Scientist: How can a nanobody grip a site that mixes oily aromatic side chains with acidic groups and exposed loop backbone? The target is a DUF1398 domain-containing protein from Chloroflexota.

Target: MFTLAQMNELHDRLGNAETLQIYLQALNAIGVDTFSSFITDGHSEFLGKDGQKVVSPPAHEILTVATTSNREKFMEHLDRHLQGKTNYLEMSKGLAESGIAKWTFDTNRMMVTYYDKADNEMLAEEVK

Starting nanobody: QWQLVESGGGLVQAGGSLRLSCTASGFTFSRVQAGWYRQTAGNEREWVAAIDSGGGTQYADSVKGRFTISRDNAKNTVYLQMNSLKPEDTAVYYCAAVDGDRPGSFFPYFYWGQGTPVTVSS

Predicted starting complex, target first:
Amino acid sequence: MFTLAQMNELHDRLGNAETLQIYLQALNAIGVDTFSSFITDGHSEFLGKDGQKVVSPPAHEILTVATTSNREKFMEHLDRHLQGKTNYLEMSKGLAESGIAKWTFDTNRMMVTYYDKADNEMLAEEVK
Amino acid sequence: QWQLVESGGGLVQAGGSLRLSCTASGFTFSRVQAGWYRQTAGNEREWVAAIDSGGGTQYADSVKGRFTISRDNAKNTVYLQMNSLKPEDTAVYYCAAVDGDRPGSFFPYFYWGQGTPVTVSS
Repeated sequence: MFTLAQMNELHDRLGNAETLQIYLQALNAIGVDTFSSFITDGHSEFLGKDGQKVVSPPAHEILTVATTSNREKFMEHLDRHLQGKTNYLEMSKGLAESGIAKWTFDTNRMMVTYYDKADNEMLAEEVK
Repeated sequence: QWQLVESGGGLVQAGGSLRLSCTASGFTFSRVQAGWYRQTAGNEREWVAAIDSGGGTQYADSVKGRFTISRDNAKNTVYLQMNSLKPEDTAVYYCAAVDGDRPGSFFPYFYWGQGTPVTVSS
């Protein structure tokens, strides 16, 4: 059974862009299958193999997710974030304006998927 | 090492006021978003109010005009002034802080307090 305290500890040690793959491997090792982050308030839901669910606190104030998605704008904001030019809130604001409502990491497949408000897949990428 | 400690909860009659305080230690408080959340028995925690590092505030619709969030970075403290209290405001109130300042991170660091109970009698 995994806890927010365990995830915070792993994030503290492995919470940079260069260790994201190792962080996801560590989450998988403690039984986390997926985690999803919701752009409206920035909370995350961590799901385990036996239906265990842990919910983080909201990470930011309420953001309005655009109902019309803009893939070019989304890719620009995501690219800036992956280059280390934005923090969590800055990325979330840019993605919200671009119509992204959540992203999900799959720790078994080592994939991240971004969704709009209607749960349409906007991008799926391997975590390297 | 880090802590968020709430205080100021208690029993109050409807129409009354309470001021909650939350004092932080063990992390750089001036950089974090801080907020108040509440939880009633059998329900999920709901967001009540948030204050960003620059002092910008937001409120849930159910408390707008009645509750005021503020922060004193010199004292590492966030406050919730609760006025015109209703029985529906009865809950355990939690202070939270979020540090998402790490560039390129997909997972911010979360801090939660232990909660302070508020009971509003009719």

Colleague: Structures and binding changes here are computed predictions, not laboratory measurements. Numbering is sequential along each chain, without an antibody scheme. Mutated residues are always the binder's, and the residues they touch are the target's.

Scientist: In CDR3, G104 makes a backbone hydrogen bond with target T86, and Y109 lies against N8 and D12. Would G104L/Y109F make a poorer binder?

Colleague: Yes, a poorer one is predicted. No reliable pose emerges to show which mutation is responsible.

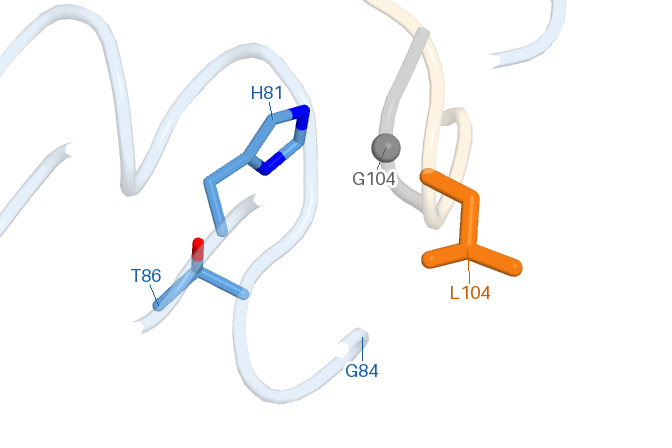
G104L near target H81, G84 and T86, with the old side chain gray, the new one orange and target residues blue. Dashes in these pictures mark polar contacts in a single prediction; the discussion ignores those that don't recur across predictions.

Scientist: D101 grazes target N87, F106 nestles among L20, L82, M91, W103 and F105, and F110 meets N8, S56 and P57. How would you classify D101Y/F106S/F110D?

Colleague: As strongly affinity-reducing in the model, with no dependable pose. Removing two aromatic rings plausibly costs hydrophobic packing.

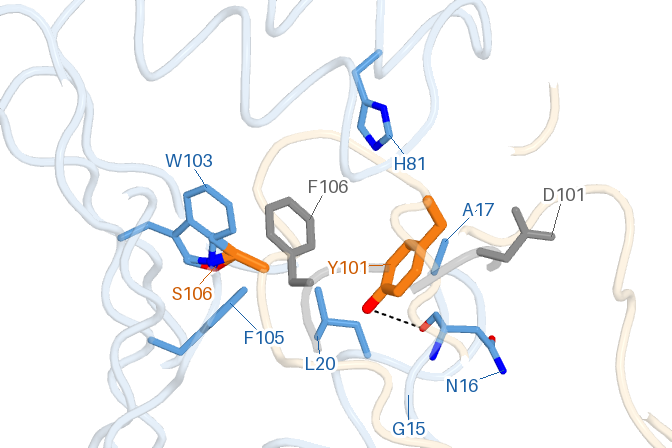
F106S and D101Y with target L20, H81, W103 and F105.

Scientist: G104 bonds to target T86, S105 to H11 and H81, and P108 touches Y88. Should I prioritize G104Y/S105R/P108Q?

Colleague: Not particularly; predicted binding is about unchanged. R105 retains the H81 bond and Q108 the Y88 contact, while Y104 only brushes E18. The pose shifts, perhaps accommodating the larger residues.

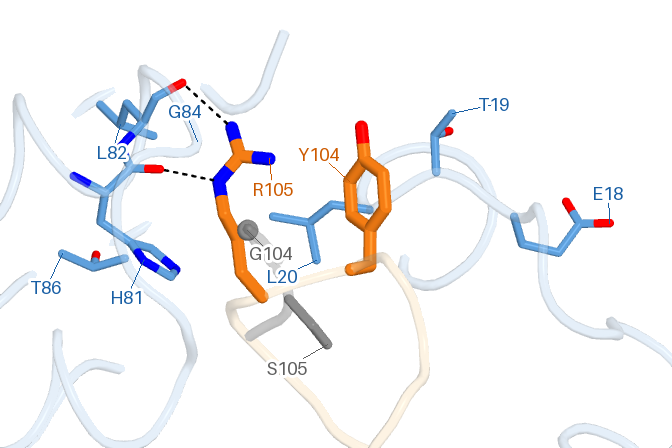
S105R and G104Y near target E18, H81 and T86.

Scientist: G100 pairs with the backbone of target Y88, and P103 rests on G84. Does G100R/P103K gain or lose affinity?

Colleague: It gains predicted affinity and becomes the baseline. R100 keeps the backbone bond, adds packing and forms a salt bridge with target E61, while K103 forms one with E90. Complementing these acids probably helps, though neither mutation is isolated.

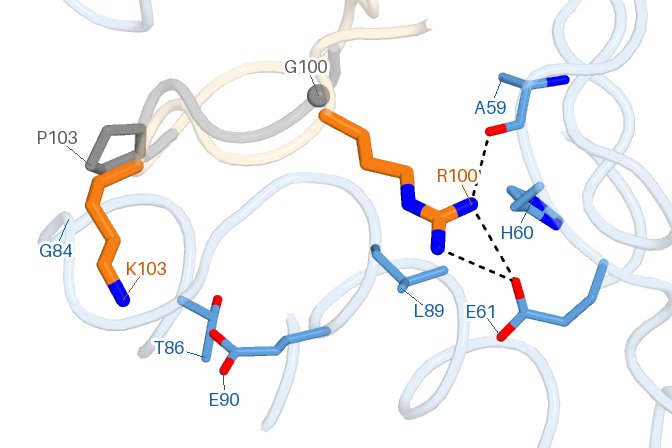
G100R and P103K with target E61, T86, L89 and E90.

Scientist: F106 occupies the target's hydrophobic cluster, and P108 meets H11, A59 and Y88. Is the target bound less tightly after F106Y/P108F?

Colleague: Yes, less tightly, by prediction. Y106 hydrogen-bonds to target Y114 but loses M91 and W103, while F108 reaches G42 and S56. The hydroxyl may suit this oily site poorly, or F108 may displace the loop.

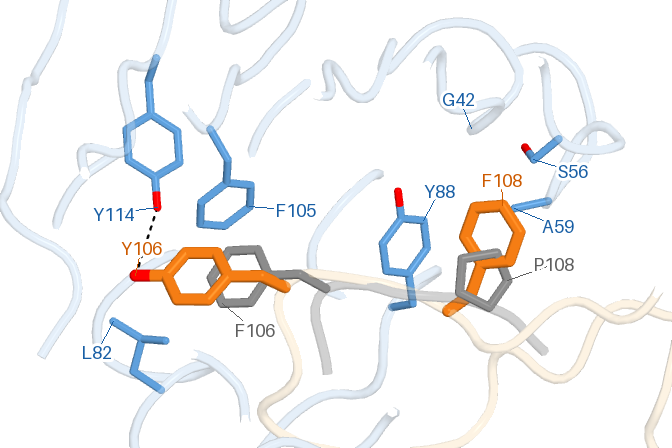
F106Y and P108F among target G42, S56, Y88, F105 and Y114.

Scientist: D52 in CDR2 sits near the like-charged target E61, G104 bonds to A17 and T86, and F110 meets N8 and P57. Does D52V/G104H/F110S outperform the baseline?

Colleague: No, it is expected to underperform badly, and its pose is uncertain. Any relief of repulsion may be outweighed by the CDR3 changes.

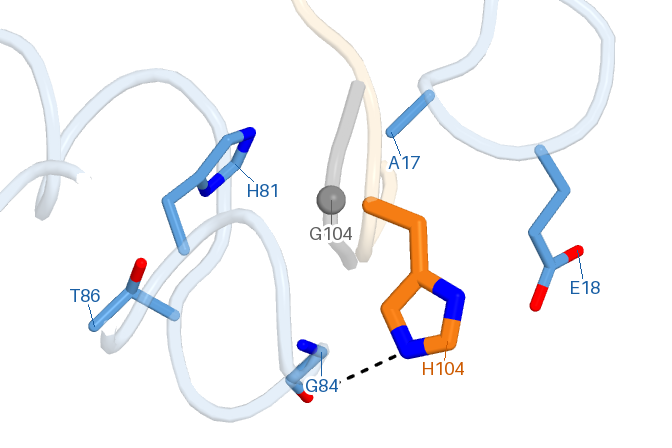
G104H beside target A17, H81 and T86.

Scientist: R102 forms a salt bridge with target D12 and bonds to H11 and Y88; S105 bonds to G15 and H81. Suppose R102H/S105M were present. Would binding suffer?

Colleague: Yes, modelled binding weakens. H102 merely skims T86 through Y88, and M105 loses the G15 bond. Those missing polar links are a likely cause.

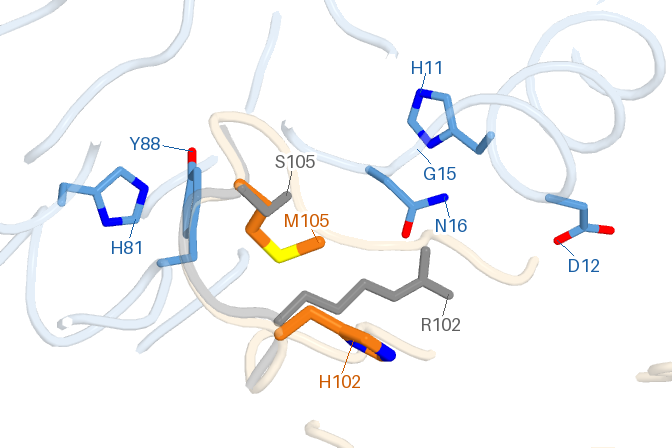
R102H and S105M with target H11, D12, G15 and Y88.

Scientist: F107 contacts target H11, G15, L20, Y23 and F35, while P108 meets H11, A59 and Y88. Is F107Y/P108A enhancing, reducing or neutral?

Colleague: Neutral, as computed. Y107 keeps Y23 and F35, and A108 keeps Y88, which may be the packing that matters.

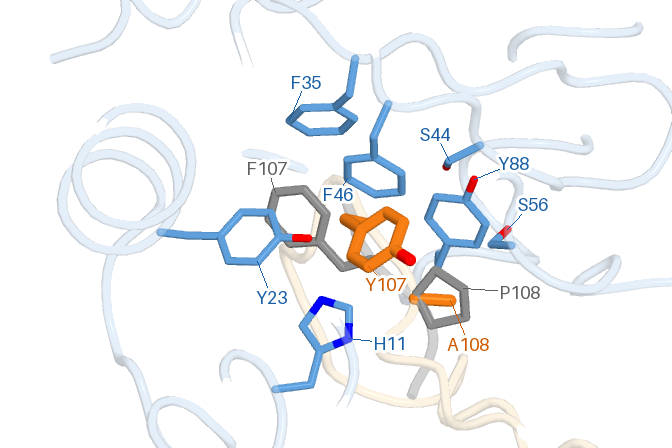
F107Y and P108A near target Y23, F35 and Y88.

Scientist: Q33 in CDR1 bonds to the backbone of target H60, and K103 pairs with E90. Does Q33D/K103D deserve priority?

Colleague: No, predicted binding falls. D33 has no stable partner and D103 hardly reaches the target. Added negative charge probably suits this acidic region poorly.

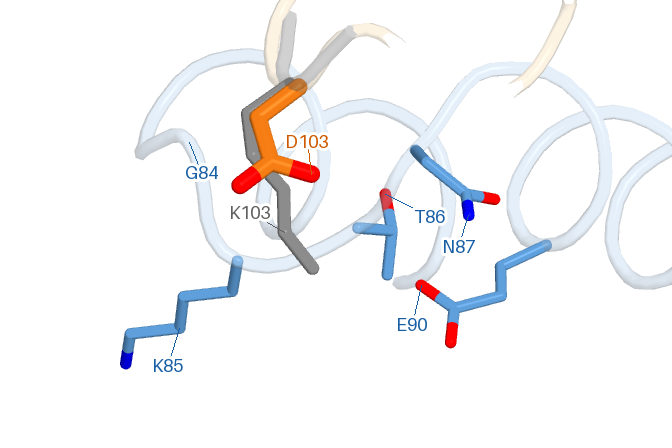
K103D near target T86, N87 and E90.

Scientist: Besides target E90, K103 touches G84, T86 and N87; Y109 touches N8, H11 and D12. Does K103Q/Y109M gain or lose affinity?

Colleague: Neither, in the prediction. Q103 bonds to the backbone of T86 and N87, possibly offsetting the lost salt bridge, and M109 still covers H11 and D12. The baseline stays.

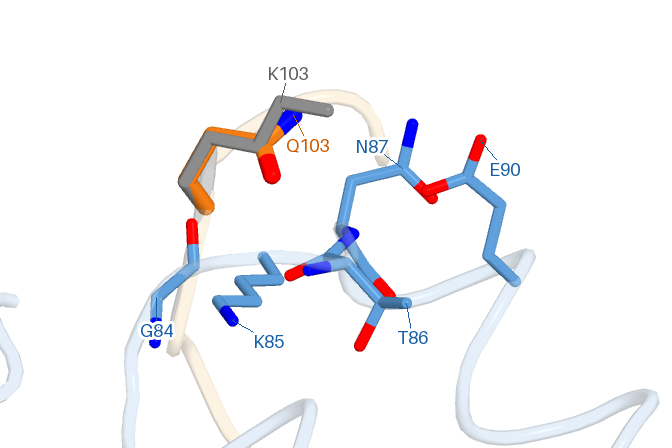
K103Q beside target T86, N87 and E90.

Scientist: V98 touches target A59, and K103 still pairs with E90. Will V98I/K103Y loosen binding?

Colleague: Yes, looser binding is expected. I98 adds P57, while Y103 lies along K85, T86 and N87. Losing the salt bridge without replacement hydrogen bonds may be the cost.

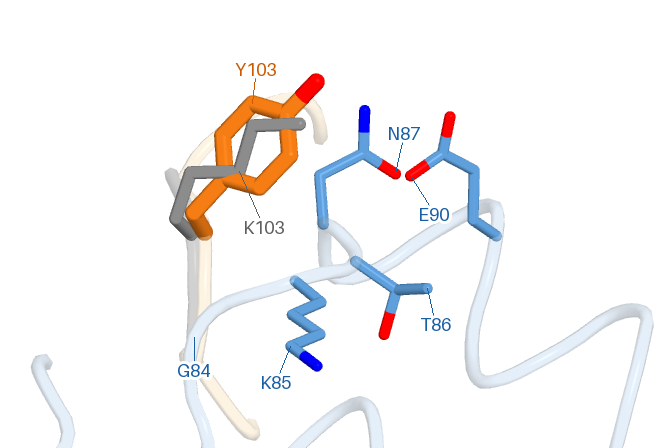
K103Y with target K85, T86, N87 and E90.

Scientist: With V98 on target A59 and Y109 on N8, H11 and D12, is it correct that V98I/Y109K outperforms the baseline?

Colleague: Correct, by prediction, and both mutations carry forward. I98 only grazes A59, and K109 bonds to the backbone of D12. Lysine may suit that acidic neighborhood, although no salt bridge appears.

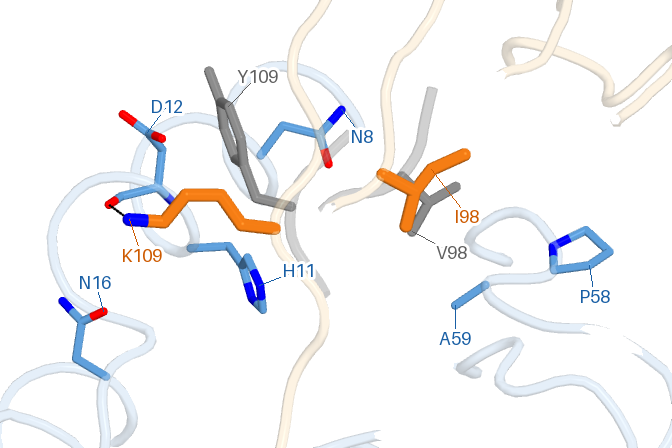
Y109K and V98I with target N8, H11, D12 and A59.

Scientist: The backbone of G104 bonds to target H81 and T86, and F110 rests on P57 and A59. Would G104D/F110H be a poorer binder?

Colleague: Yes, far poorer in the model, with no trustworthy pose. Aspartate may disturb the loop's fit, and histidine may be too polar for that patch.

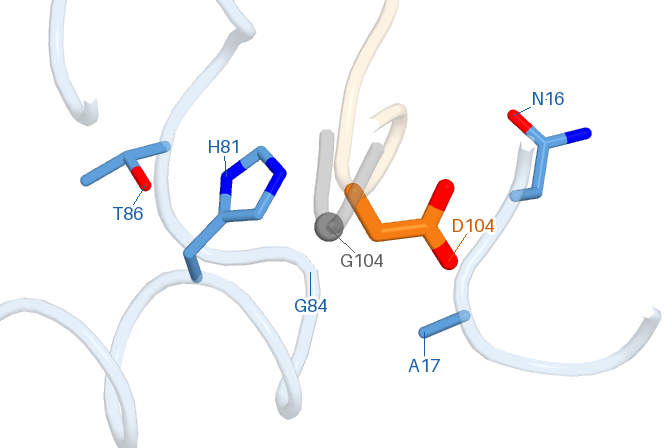
G104D near target A17, H81 and T86.

Scientist: A34 and S53 lack steady contacts, while R100 pairs with target E61 and touches H60, Y88 and L89. How does A34M/S53R/R100T classify?

Colleague: As affinity-enhancing in the prediction, making it the baseline. T100 makes backbone bonds with both Y88 and L89, R53 brushes E61 and L89, and M34 has no stable partner. Binder Q33 gains bonds to target P58 and H60. Better backbone pairing may outweigh the lost salt bridge, but no single mutation can be credited.

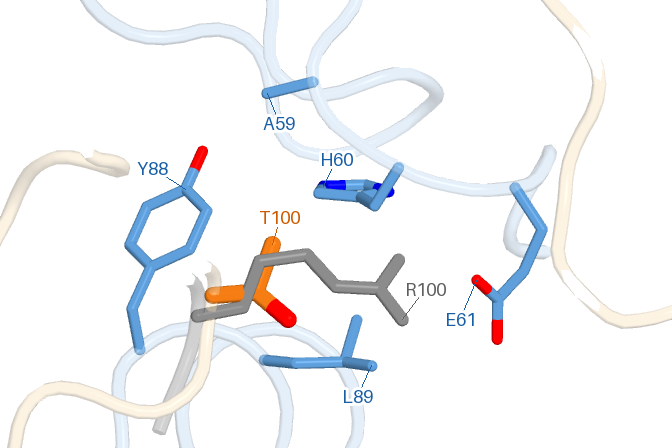
R100T with target H60, E61, Y88 and L89.

Scientist: R53 skims target E61 and L89, and I98 now sits against A59. Should I prioritize R53K/I98L?

Colleague: No, computed binding drops. L98 keeps A59, but K53 lies near target K93, so charge repulsion may contribute.

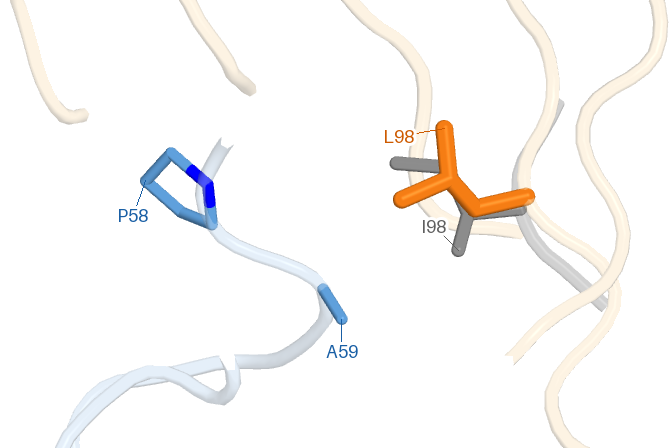
I98L beside target P58 and A59.

Scientist: D52 touches target E61, D101 grazes N87, and G104 bonds to T86. Does D52T/D101F/G104D gain or lose affinity?

Colleague: It loses a great deal of predicted affinity. T52 keeps E61 and F101 leans on N87, but D104 touches A17 and gives up the T86 bond, a plausible source of the loss.

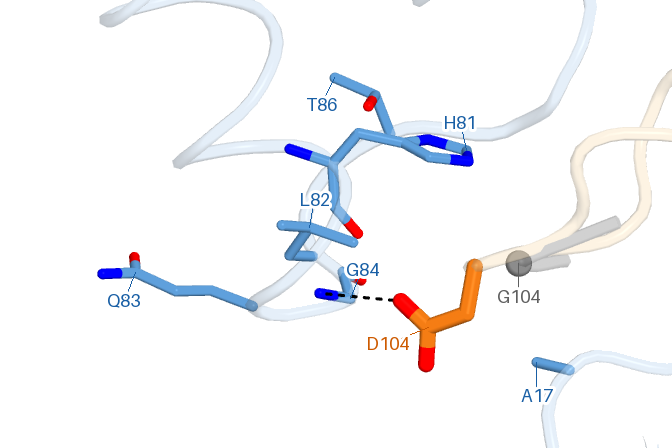
G104D among target A17, H81, G84 and T86.

Scientist: Q58 in CDR2 contacts target P58 and I62, and S105 bonds to G15 and H81. Is the target held less tightly after Q58L/S105L?

Colleague: Yes, much less tightly, as modelled. L58 scarcely reaches P58, and L105 trades the G15 bond for contact with N16. Either could matter, though the earlier S105R variant suggests serine is not indispensable.

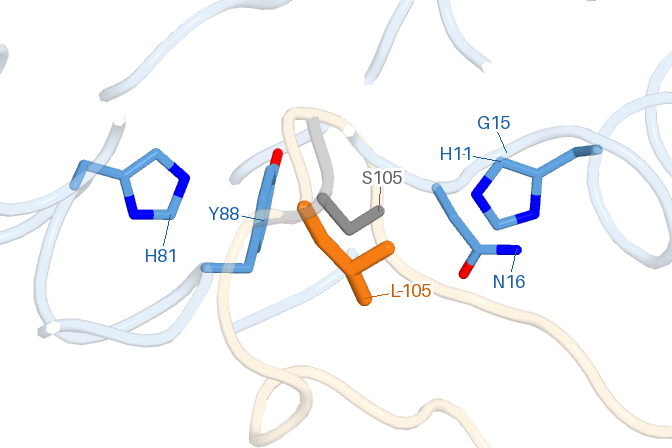
S105L near target G15, N16 and H81.

Scientist: G104 bonds to target T86, S105 to G15 and H81, and F106 fills the hydrophobic cluster. Does G104S/S105N/F106H outperform the baseline?

Colleague: No, it is predicted to fall far short. All three residues make new hydrogen bonds, yet H106 loses L20, L82 and M91. Polar bonds apparently compensate poorly for that packing.

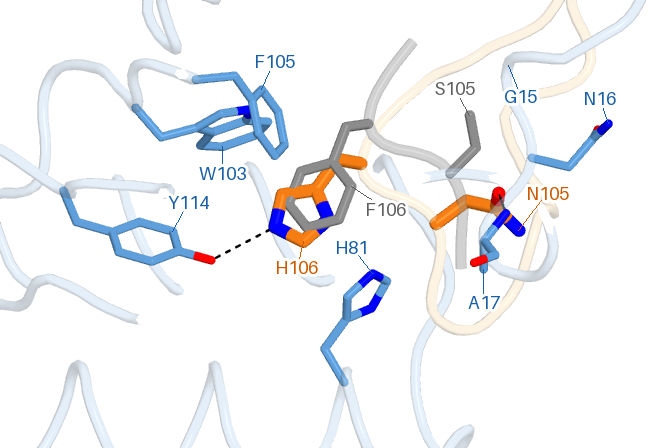
F106H and S105N with target A17, W103, F105 and Y114.

Scientist: Which design is best overall?

Colleague: The one carrying A34M/S53R/V98I/G100T/P103K/Y109K. Its predicted binding is far better than the start's, with moderate confidence in the modelled interface.

Final nanobody: QWQLVESGGGLVQAGGSLRLSCTASGFTFSRVQMGWYRQTAGNEREWVAAIDRGGGTQYADSVKGRFTISRDNAKNTVYLQMNSLKPEDTAVYYCAAIDTDRKGSFFPKFYWGQGTPVTVSS

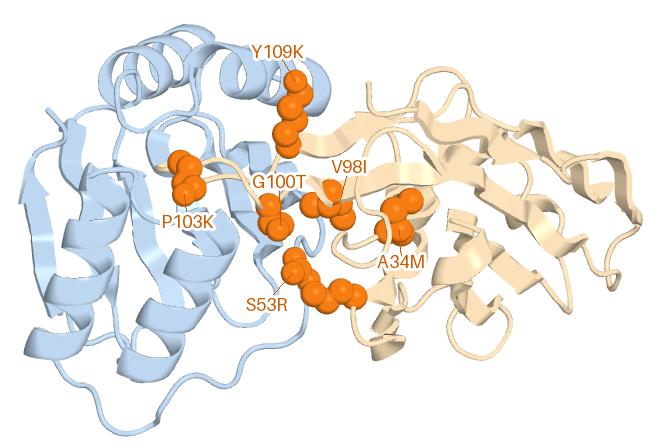
The final complex, with the target pale blue, the binder pale orange and side chains that differ from the start as orange spheres.

Scientist: What does this target want from a binder?

Colleague: The predictions favor a CDR3 that combines aromatic packing with backbone pairing. Binder F106 sits among target L20, L82, M91, W103 and F105, binder F107 covers Y23 and F35, and binder F110 rests on P57. Tyrosine appears acceptable at 107. Around them, the binder's T100, R102, G104 and S105 bond to the target stretch from H81 to L89, while Q33 and Q58 engage the loop from P58 to I62. Lysine or glutamine suits binder position 103, and lysine suits 109.

They disfavor polar replacements at binder positions 106 and 110, acids at 33, 103 and 104, and giving up R102 or Q58. Glycine is safest at 104, since the only variant that tolerates its replacement also shifts the pose. Because every variant combines mutations, these individual preferences remain inferences.